# Designing a nanobody against ThsB

The target is the Thoeris protein ThsB TIR-like domain-containing protein from Schaalia odontolytica.

Target sequence: MLTRAFVSFDYDHDLEIKVALLAQSELSDSPFAIADWSIKEASPTWKSEARRRIRQCDVVIVLCGRHAHTATGVAEELKMAQEEGIPYFLLAGYSTGDVTKPSTALLSDKLYEWTWDNLKILVGGSR

Starting nanobody, numbered sequentially along the chain: EVQLVESGGGLVQAGGSLRLSCVASGITLEDEILAWYRQPPGNERDWVATIFRDKAYYADSVKGRFTVSRDNAKNTLYLQMNSLEPEDTATYYCWDRLRGIWGQGTLVTVSS

In silico complex, binder last:
Amino acid sequence: MLTRAFVSFDYDHDLEIKVALLAQSELSDSPFAIADWSIKEASPTWKSEARRRIRQCDVVIVLCGRHAHTATGVAEELKMAQEEGIPYFLLAGYSTGDVTKPSTALLSDKLYEWTWDNLKILVGGSR
Amino acid sequence: EVQLVESGGGLVQAGGSLRLSCVASGITLEDEILAWYRQPPGNERDWVATIFRDKAYYADSVKGRFTVSRDNAKNTLYLQMNSLEPEDTATYYCWDRLRGIWGQGTLVTVSS
Repeated sequence: MLTRAFVSFDYDHDLEIKVALLAQSELSDSPFAIADWSIKEASPTWKSEARRRIRQCDVVIVLCGRHAHTATGVAEELKMAQEEGIPYFLLAGYSTGDVTKPSTALLSDKLYEWTWDNLKILVGGSR
Repeated sequence: EVQLVESGGGLVQAGGSLRLSCVASGITLEDEILAWYRQPPGNERDWVATIFRDKAYYADSVKGRFTVSRDNAKNTLYLQMNSLEPEDTATYYCWDRLRGIWGQGTLVTVSS
């Protein structure tokens, strides 16, 4: 049974990196399946639905783009993972170094380089 | 030493078609996450399409009109653009997401 992942990302800026992760998750050697995604903040119940989705996953993957530090939806989803005790990691969406962390990231939260080998290790719990 | 070089841009009438090419050297494209971006005049770069192996994804604004593809034997990424509109006028760039490498761009101008 594949590791079930919730993927948190910024709908306003980071659709490209969302698509990149989706593409990798569909490879035949993928150790994970994306069970759910960030909820676009379009309804008054989005937080309760996001928490429900996160609670039902084995890991939360936080895709960190160039605007993650101001992405309130991502910050809230990361906070939910922390509160629910769901394992999570922060994945650098770009290699340029302009990548930022959500405001709810802990000082100890590492921003991991995005490679296929590293991603496979991270979803397996090595962090 | 790793390079991406775009070509195929030009002037085209609305409703027309163009095929852009992005030739890679110094890397093998097969396992790369490759994308097309475009920068309209006076604006920021916008995502157009992504391809990884045999999966392709598109921005809503181009879905159904543009097709991204790859020829691994030629180490080349393509963007087939059909039903072009003046709003598609931009410099088009290919991008290797994992390496952070951009091409130099190729200009597409769509006249009404």

All structures and outcomes here come from computation, with no assay behind them.

## CDR1 and CDR2

Trial 1 makes I33R/R53K in the starting design, the first baseline. Binder Ile33 in CDR1 rests against target Gln24, and Arg53 in CDR2 against target Leu27. The variant is predicted to bind far less strongly. No reliable complex emerges. A long, charged side chain may be hard to accommodate at position 33, but the two mutations cannot be separated.

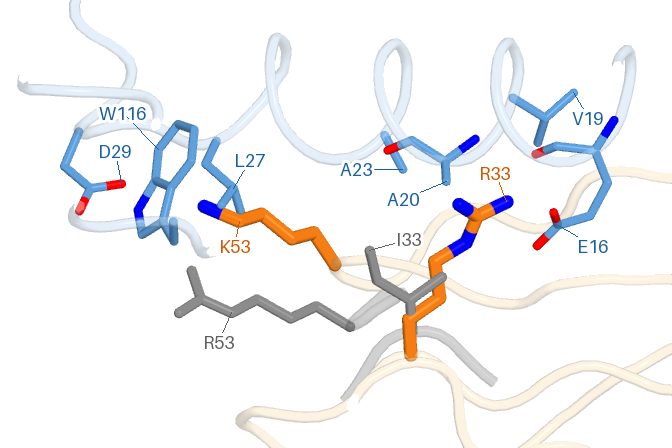
I33R/R53K overlaid on the earlier pose near target Ala20, Ala23 and Leu27, with old side chains gray, new ones orange and target residues blue. Here and below, any dashes link polar atoms that lie close in one sampled model; some don't hold up in repeat predictions, and the text doesn't count them.

Trial 2 makes Y57I in CDR2, where the tyrosine lies against target Val19 and Leu22 and hydrogen-bonds to Glu26. Engineered into the baseline, the mutation tightens predicted binding, and it is carried forward. Ile57 gives up the hydrogen bond, keeps the nonpolar contacts and adds target Ala23, while binder Phe52 reaches target Trp116. A compact, branched side chain probably fits this hydrophobic helix face better than a ring.

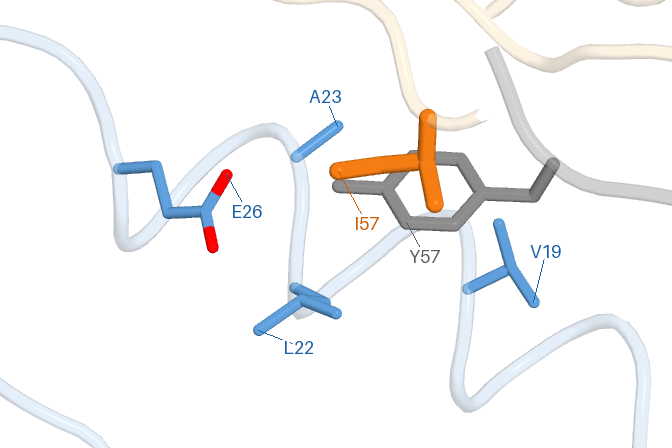
Y57I with target Val19, Leu22, Ala23 and Glu26.

Trial 3, F52N/I57Y, replaces the CDR2 phenylalanine that touches target Gln24, Leu27 and Trp116, and reverts the isoleucine on the helix. This binder is expected to bind much less avidly than the baseline. Its placement is uncertain. Tyr57 allowed a defined complex earlier, so losing the ring at position 52 may contribute, though that change is not tested alone.

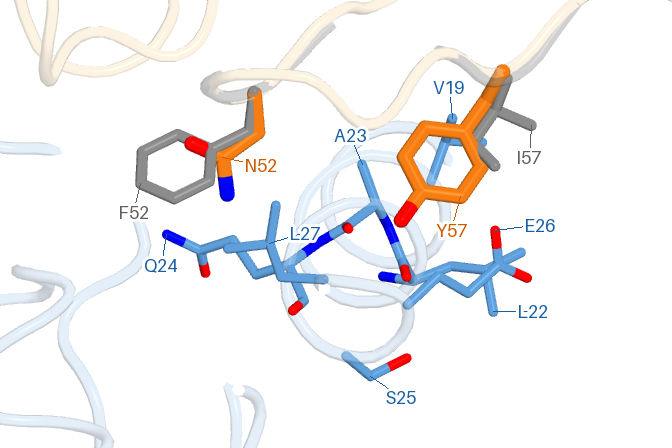
F52N/I57Y overlaid on the earlier pose near target Val19, Leu22, Gln24 and Leu27.

## CDR3 and the surface around target Trp114

Trial 4 makes R97H in CDR3, where the arginine touches target Tyr94 and hydrogen-bonds to the Gly93 backbone. The variant is predicted to bind far more strongly and becomes the baseline. His97 keeps both interactions and also fits against target Glu16, Ile17, Ala20 and Trp114. Its small polar ring seems to combine close packing with hydrogen bonding.

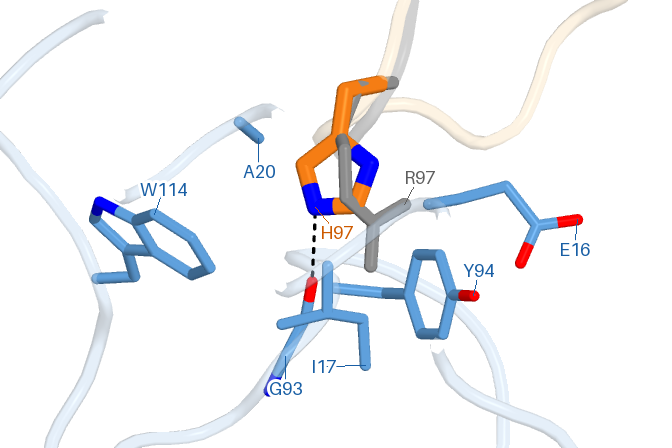
R97H with target Glu16, Ile17, Ala20, Gly93, Tyr94 and Trp114.

Trial 5 makes L98F. This CDR3 leucine contacts target Tyr94 and Trp114, and its backbone pairs with that of target Ser95. The mutation greatly loosens modelled binding. Phe98 retains Trp114 and a hydrogen bond to Ser95, but loses Tyr94 and the backbone pairing. The larger ring may push the loop out of position.

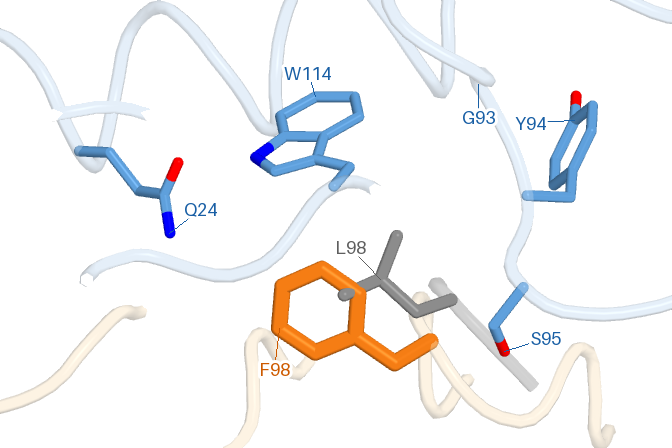
L98F with target Tyr94, Ser95 and Trp114.

Trial 6 makes I33L/W95L. Binder Ile33 now meets target Ala20, Gln24 and Trp114, and Trp95 in CDR3 touches target Tyr94. The resulting binder is expected to bind far less avidly. Leu33 keeps the same partners, whereas Leu95 has no lasting contact. The missing indole is a plausible cause, but either mutation could contribute.

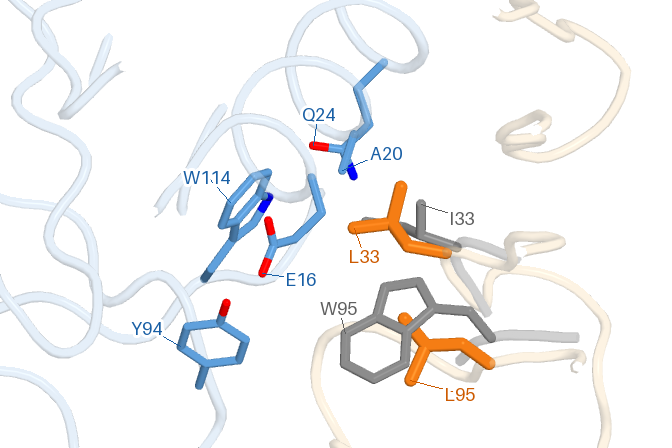
I33L/W95L with target Ala20, Gln24, Tyr94 and Trp114.

Trial 7, W95V, changes only the tryptophan beside target Tyr94. The variant is predicted to bind less strongly. Val95 makes no consistent contact, which suggests that this position needs a large side chain to reach the target.

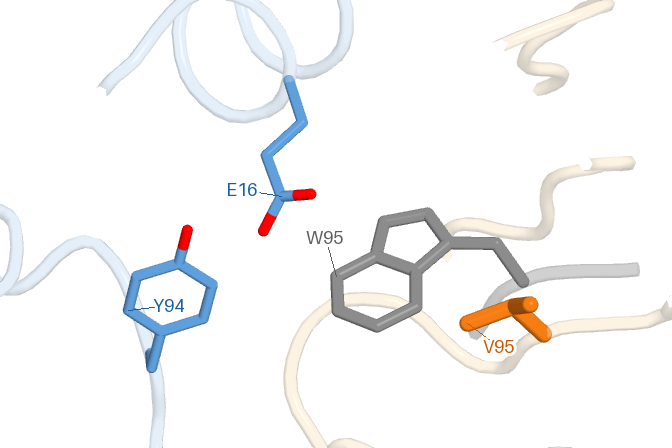
W95V with target Glu16 and Tyr94.

Trial 8, H97L, replaces the histidine that links the target's helix to Gly93, Tyr94 and Trp114. In the baseline, this mutation loosens predicted binding. Leu97 still touches target Glu16, Ile17 and Ala20, but loses the aromatic partners and cannot donate a side-chain hydrogen bond to Gly93. Covering the helix alone appears insufficient.

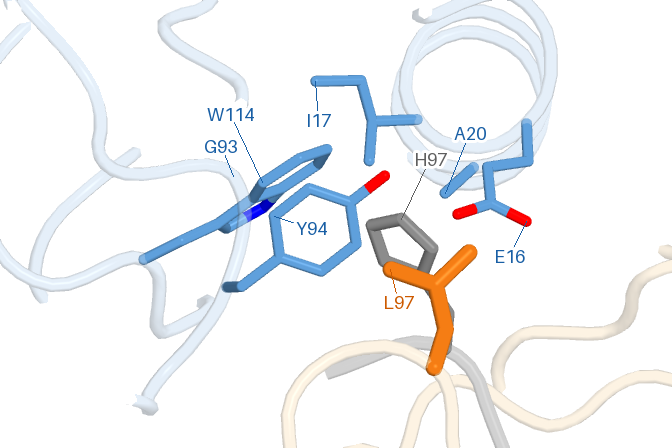
H97L with target Glu16, Ile17, Ala20, Gly93, Tyr94 and Trp114.

Trial 9, I33F, changes the CDR1 residue lying against target Ala20, Gln24 and Trp114. The binder with I33F is expected to bind much less avidly. Phe33 has the same neighbours, so its own contacts do not explain the drop. Its bulk may shift the binder, since contacts elsewhere disappear, including that of binder Trp95 with target Tyr94.

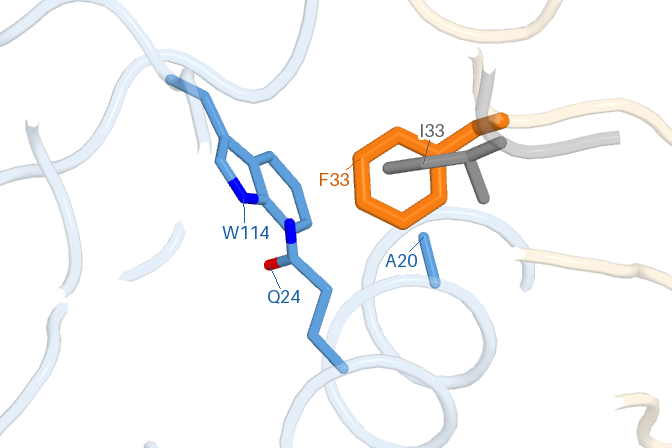
I33F with target Ala20, Gln24 and Trp114.

Trial 10 makes K55R/L98I. Lys55 in CDR2 forms a salt bridge with target Glu26, and binder Leu98 contacts target Tyr94, Ser95 and Trp114. The variant is predicted to bind far less strongly. Arg55 touches Glu26 without the salt bridge, and Ile98 keeps the backbone pairing but leaves Tyr94. Both substitutions are chemically conservative, yet either change of shape could be responsible.

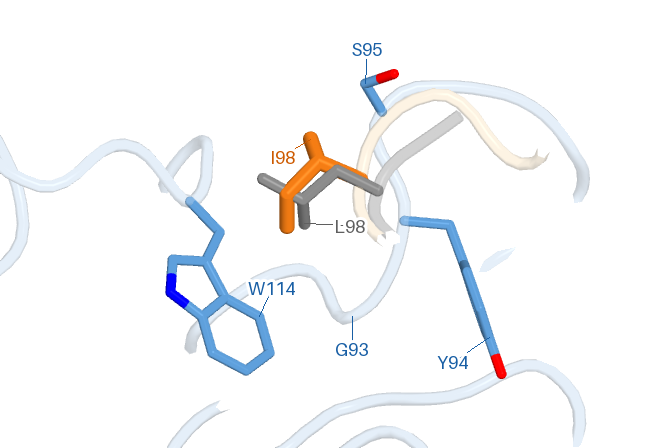
L98I with target Tyr94, Ser95 and Trp114.

## The target's helical face

Trial 11 makes T50G in CDR2, where the threonine only grazes target Val19, Ala20 and Ala23. The mutation roughly preserves predicted binding, and the baseline keeps Thr50. Gly50 has no persistent contact, so the threonine probably contributes little. The salt bridge from binder Lys55 to target Glu26 also disappears, suggesting that it is dispensable.

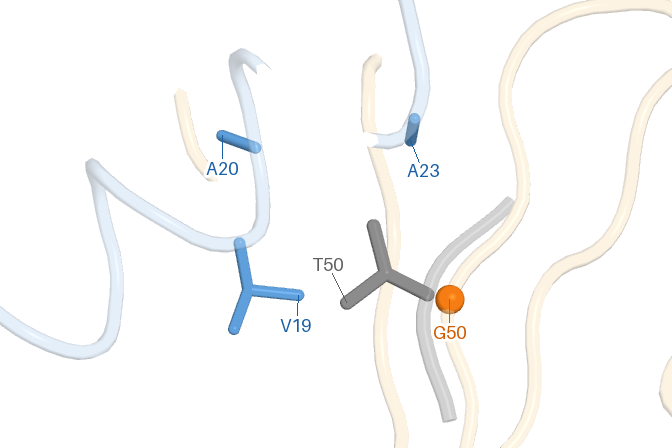
T50G with target Val19, Ala20 and Ala23.

Trial 12, H97F, replaces the histidine that lies against target Glu16, Ile17, Ala20, Tyr94 and Trp114 and bonds to Gly93. This binder is expected to bind far less avidly. Phe97 keeps the helix contacts and Trp114, but loses Tyr94 and the hydrogen bond. Taken with arginine and leucine, this suggests that the site favors a side chain that is both compact and able to donate a hydrogen bond.

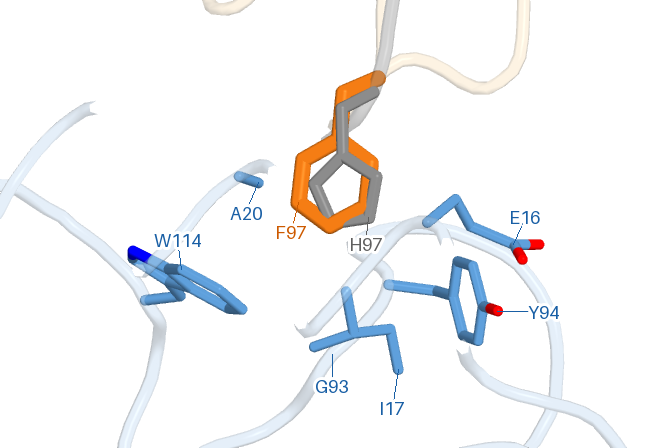
H97F with target Ile17, Ala20, Gly93, Tyr94 and Trp114.

Trial 13, T50N, returns to the threonine in light contact with target Val19, Ala20 and Ala23. The variant is predicted to bind much less strongly. Asn50 presses against Val19, while CDR3 loses contacts with target Glu16, Tyr94 and Thr96. Since glycine is tolerated, the likely problem is a larger polar group wedged against a nonpolar surface.

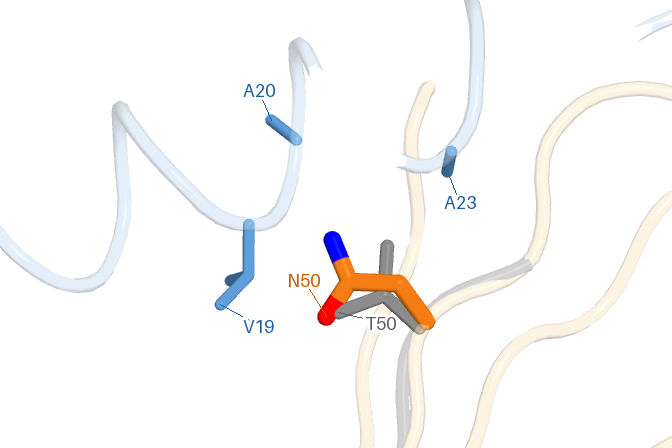
T50N with target Val19, Ala20 and Ala23.

Trial 14, I57V, shortens the side chain covering target Val19, Leu22 and Ala23. The mutation loosens modelled binding. Val57 keeps Leu22 and Ala23 but no longer reaches Val19, so isoleucine's extra carbon probably helps fill this patch.

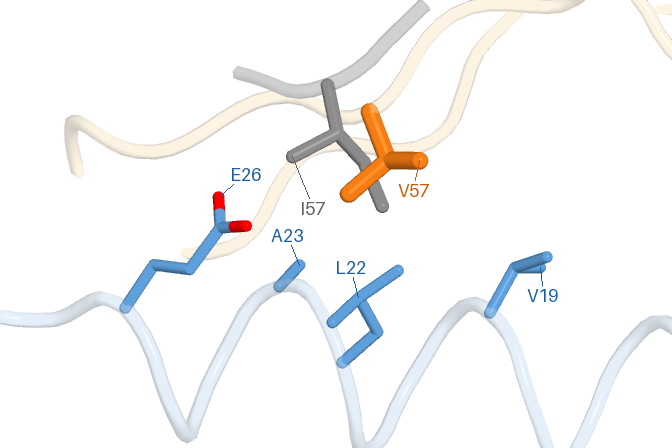
I57V with target Val19, Leu22, Ala23 and Glu26.

Trial 15 makes I33L/F52I. Binder Ile33 touches target Ala20, Gln24 and Trp114, and binder Phe52 touches target Gln24, Leu27 and Trp116. The new binder is expected to bind far less avidly. Leu33 loses Trp114, and Ile52 meets only Ala23 and Leu27. Withdrawal from both target tryptophans may explain the result, though neither mutation is isolated.

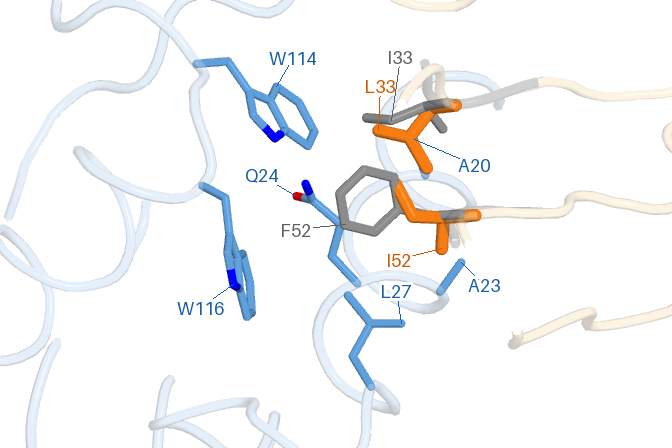
I33L/F52I with target Ala23, Gln24, Leu27, Trp114 and Trp116.

Trial 16, I57F, puts a ring in place of the isoleucine on target Val19, Leu22 and Ala23. The variant is predicted to bind far less strongly. Like the original tyrosine, Phe57 touches Val19 and Leu22 but misses Ala23. Binder Ile33 and Phe52 also lose the target tryptophans, as though the ring prevents the binder from seating closely.

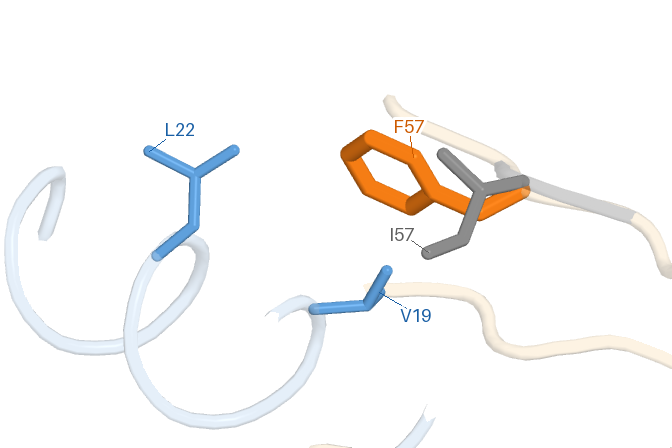
I57F with target Val19 and Leu22, the old binder overlaid on the new pose.

Trial 17, I57A, trims the same isoleucine on target Val19, Leu22 and Ala23 to a methyl group. Engineered into the baseline, the mutation greatly loosens predicted binding. The complex cannot be modelled with confidence. Alanine probably leaves too much of the patch uncovered, extending the trend seen with valine.

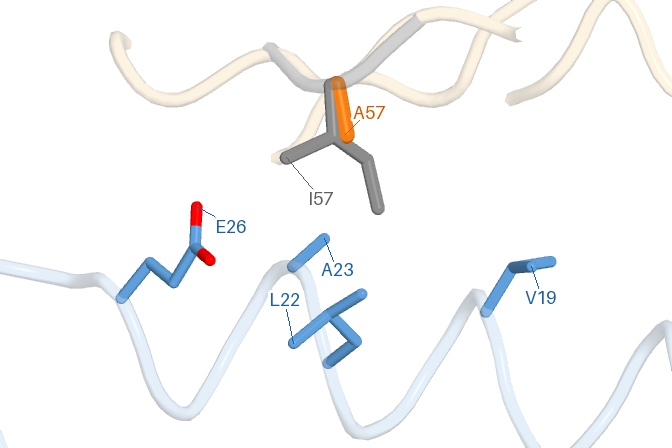
I57A overlaid on the earlier pose near target Val19, Leu22, Ala23 and Glu26.

## Target Glu26 and the loop around Ser95

Trial 18 makes K55H/L98D. Binder Lys55 forms the salt bridge to target Glu26, while binder Leu98 touches target Tyr94 and Trp114 and pairs with the Ser95 backbone. This binder is expected to bind more avidly, and both mutations enter the baseline. His55 hydrogen-bonds to Glu26 and reaches target Leu27. Asp98 gives up the aromatic contacts but keeps the backbone pairing and adds hydrogen bonding to Ser95. Binder Trp95 shifts from target Tyr94 to Glu16, Ile17 and Ala20. The new polar contacts may outweigh the lost packing, but neither mutation can be credited alone.

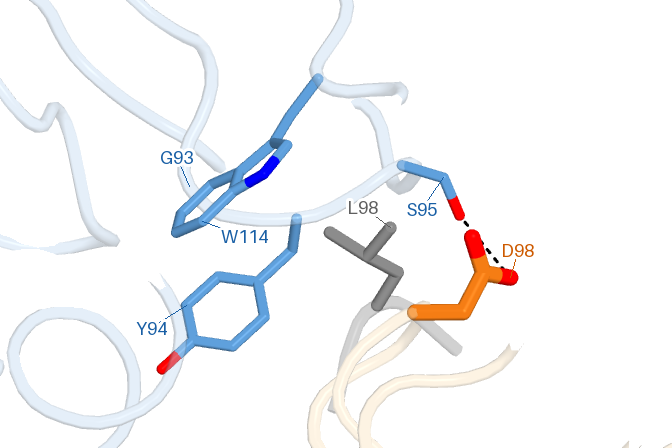
L98D with target Gly93, Tyr94, Ser95 and Trp114.

Trial 19 makes W95A/R99E in CDR3. Binder Trp95 lies on target Glu16, Ile17 and Ala20, while binder Arg99 touches target Thr96 and makes a backbone hydrogen bond to Arg66. The variant is predicted to bind far less strongly. Ala95 has no stable contact, Glu99 only brushes target Ser95 and Thr96, and binder Asp98 loses its backbone pairing. Lost bulk at position 95 fits the earlier trials, though the charge reversal may also matter.

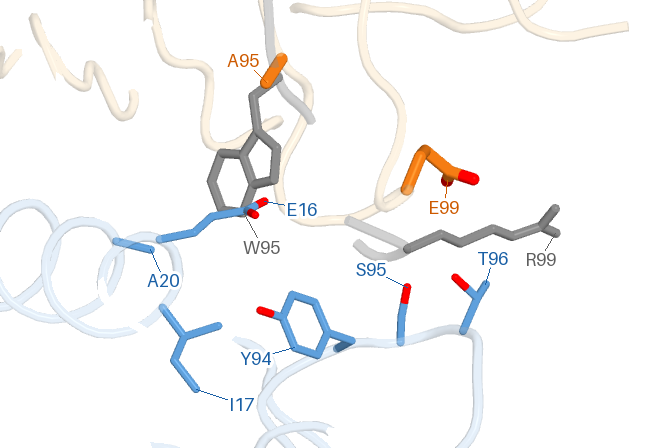
W95A/R99E with target Glu16, Ile17, Ala20, Ser95 and Thr96.

## What the target favors

The best design is that of trial 18, carrying K55H/Y57I/R97H/L98D. Its interface is modelled with confidence, and it is predicted to bind far more strongly than the starting nanobody.

Final sequence: EVQLVESGGGLVQAGGSLRLSCVASGITLEDEILAWYRQPPGNERDWVATIFRDHAIYADSVKGRFTVSRDNAKNTLYLQMNSLEPEDTATYYCWDHDRGIWGQGTLVTVSS

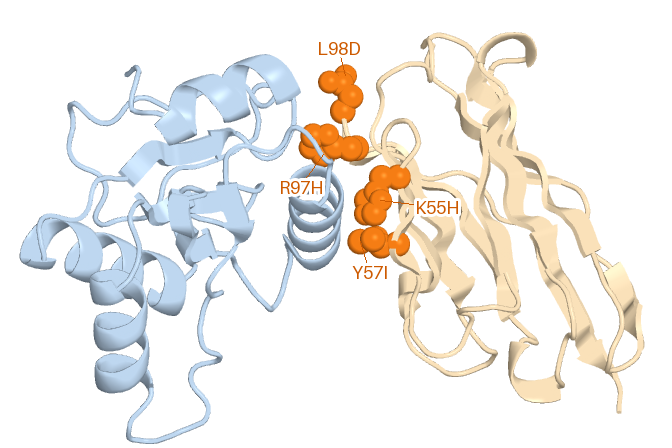
The final complex, with the target pale blue, the binder pale orange and the side chains that differ from the start as orange spheres.

The predictions favor closely fitted nonpolar side chains along the target's helix. Isoleucine suits binder position 57, beside target Leu22 and Ala23, better than smaller or aromatic residues. They also favor keeping binder Ile33 against target Ala20, Gln24 and Trp114, and a large Trp95 against target Glu16, Ile17 and Ala20. Binder Phe52, on target Leu27 and Trp116, looks worth keeping, although it is only ever changed alongside another residue.

Among polar contacts, the clearest preference is for histidine at binder position 97, which bonds to the target's Gly93 backbone while packing against Trp114. Binder His55 and Asp98 are favored as a pair, hydrogen-bonding to target Glu26 and Ser95 respectively.

The predictions argue against phenylalanine at binder positions 33, 57, 97 and 98, against shrinking Trp95, and against asparagine at position 50, where threonine or glycine is tolerated.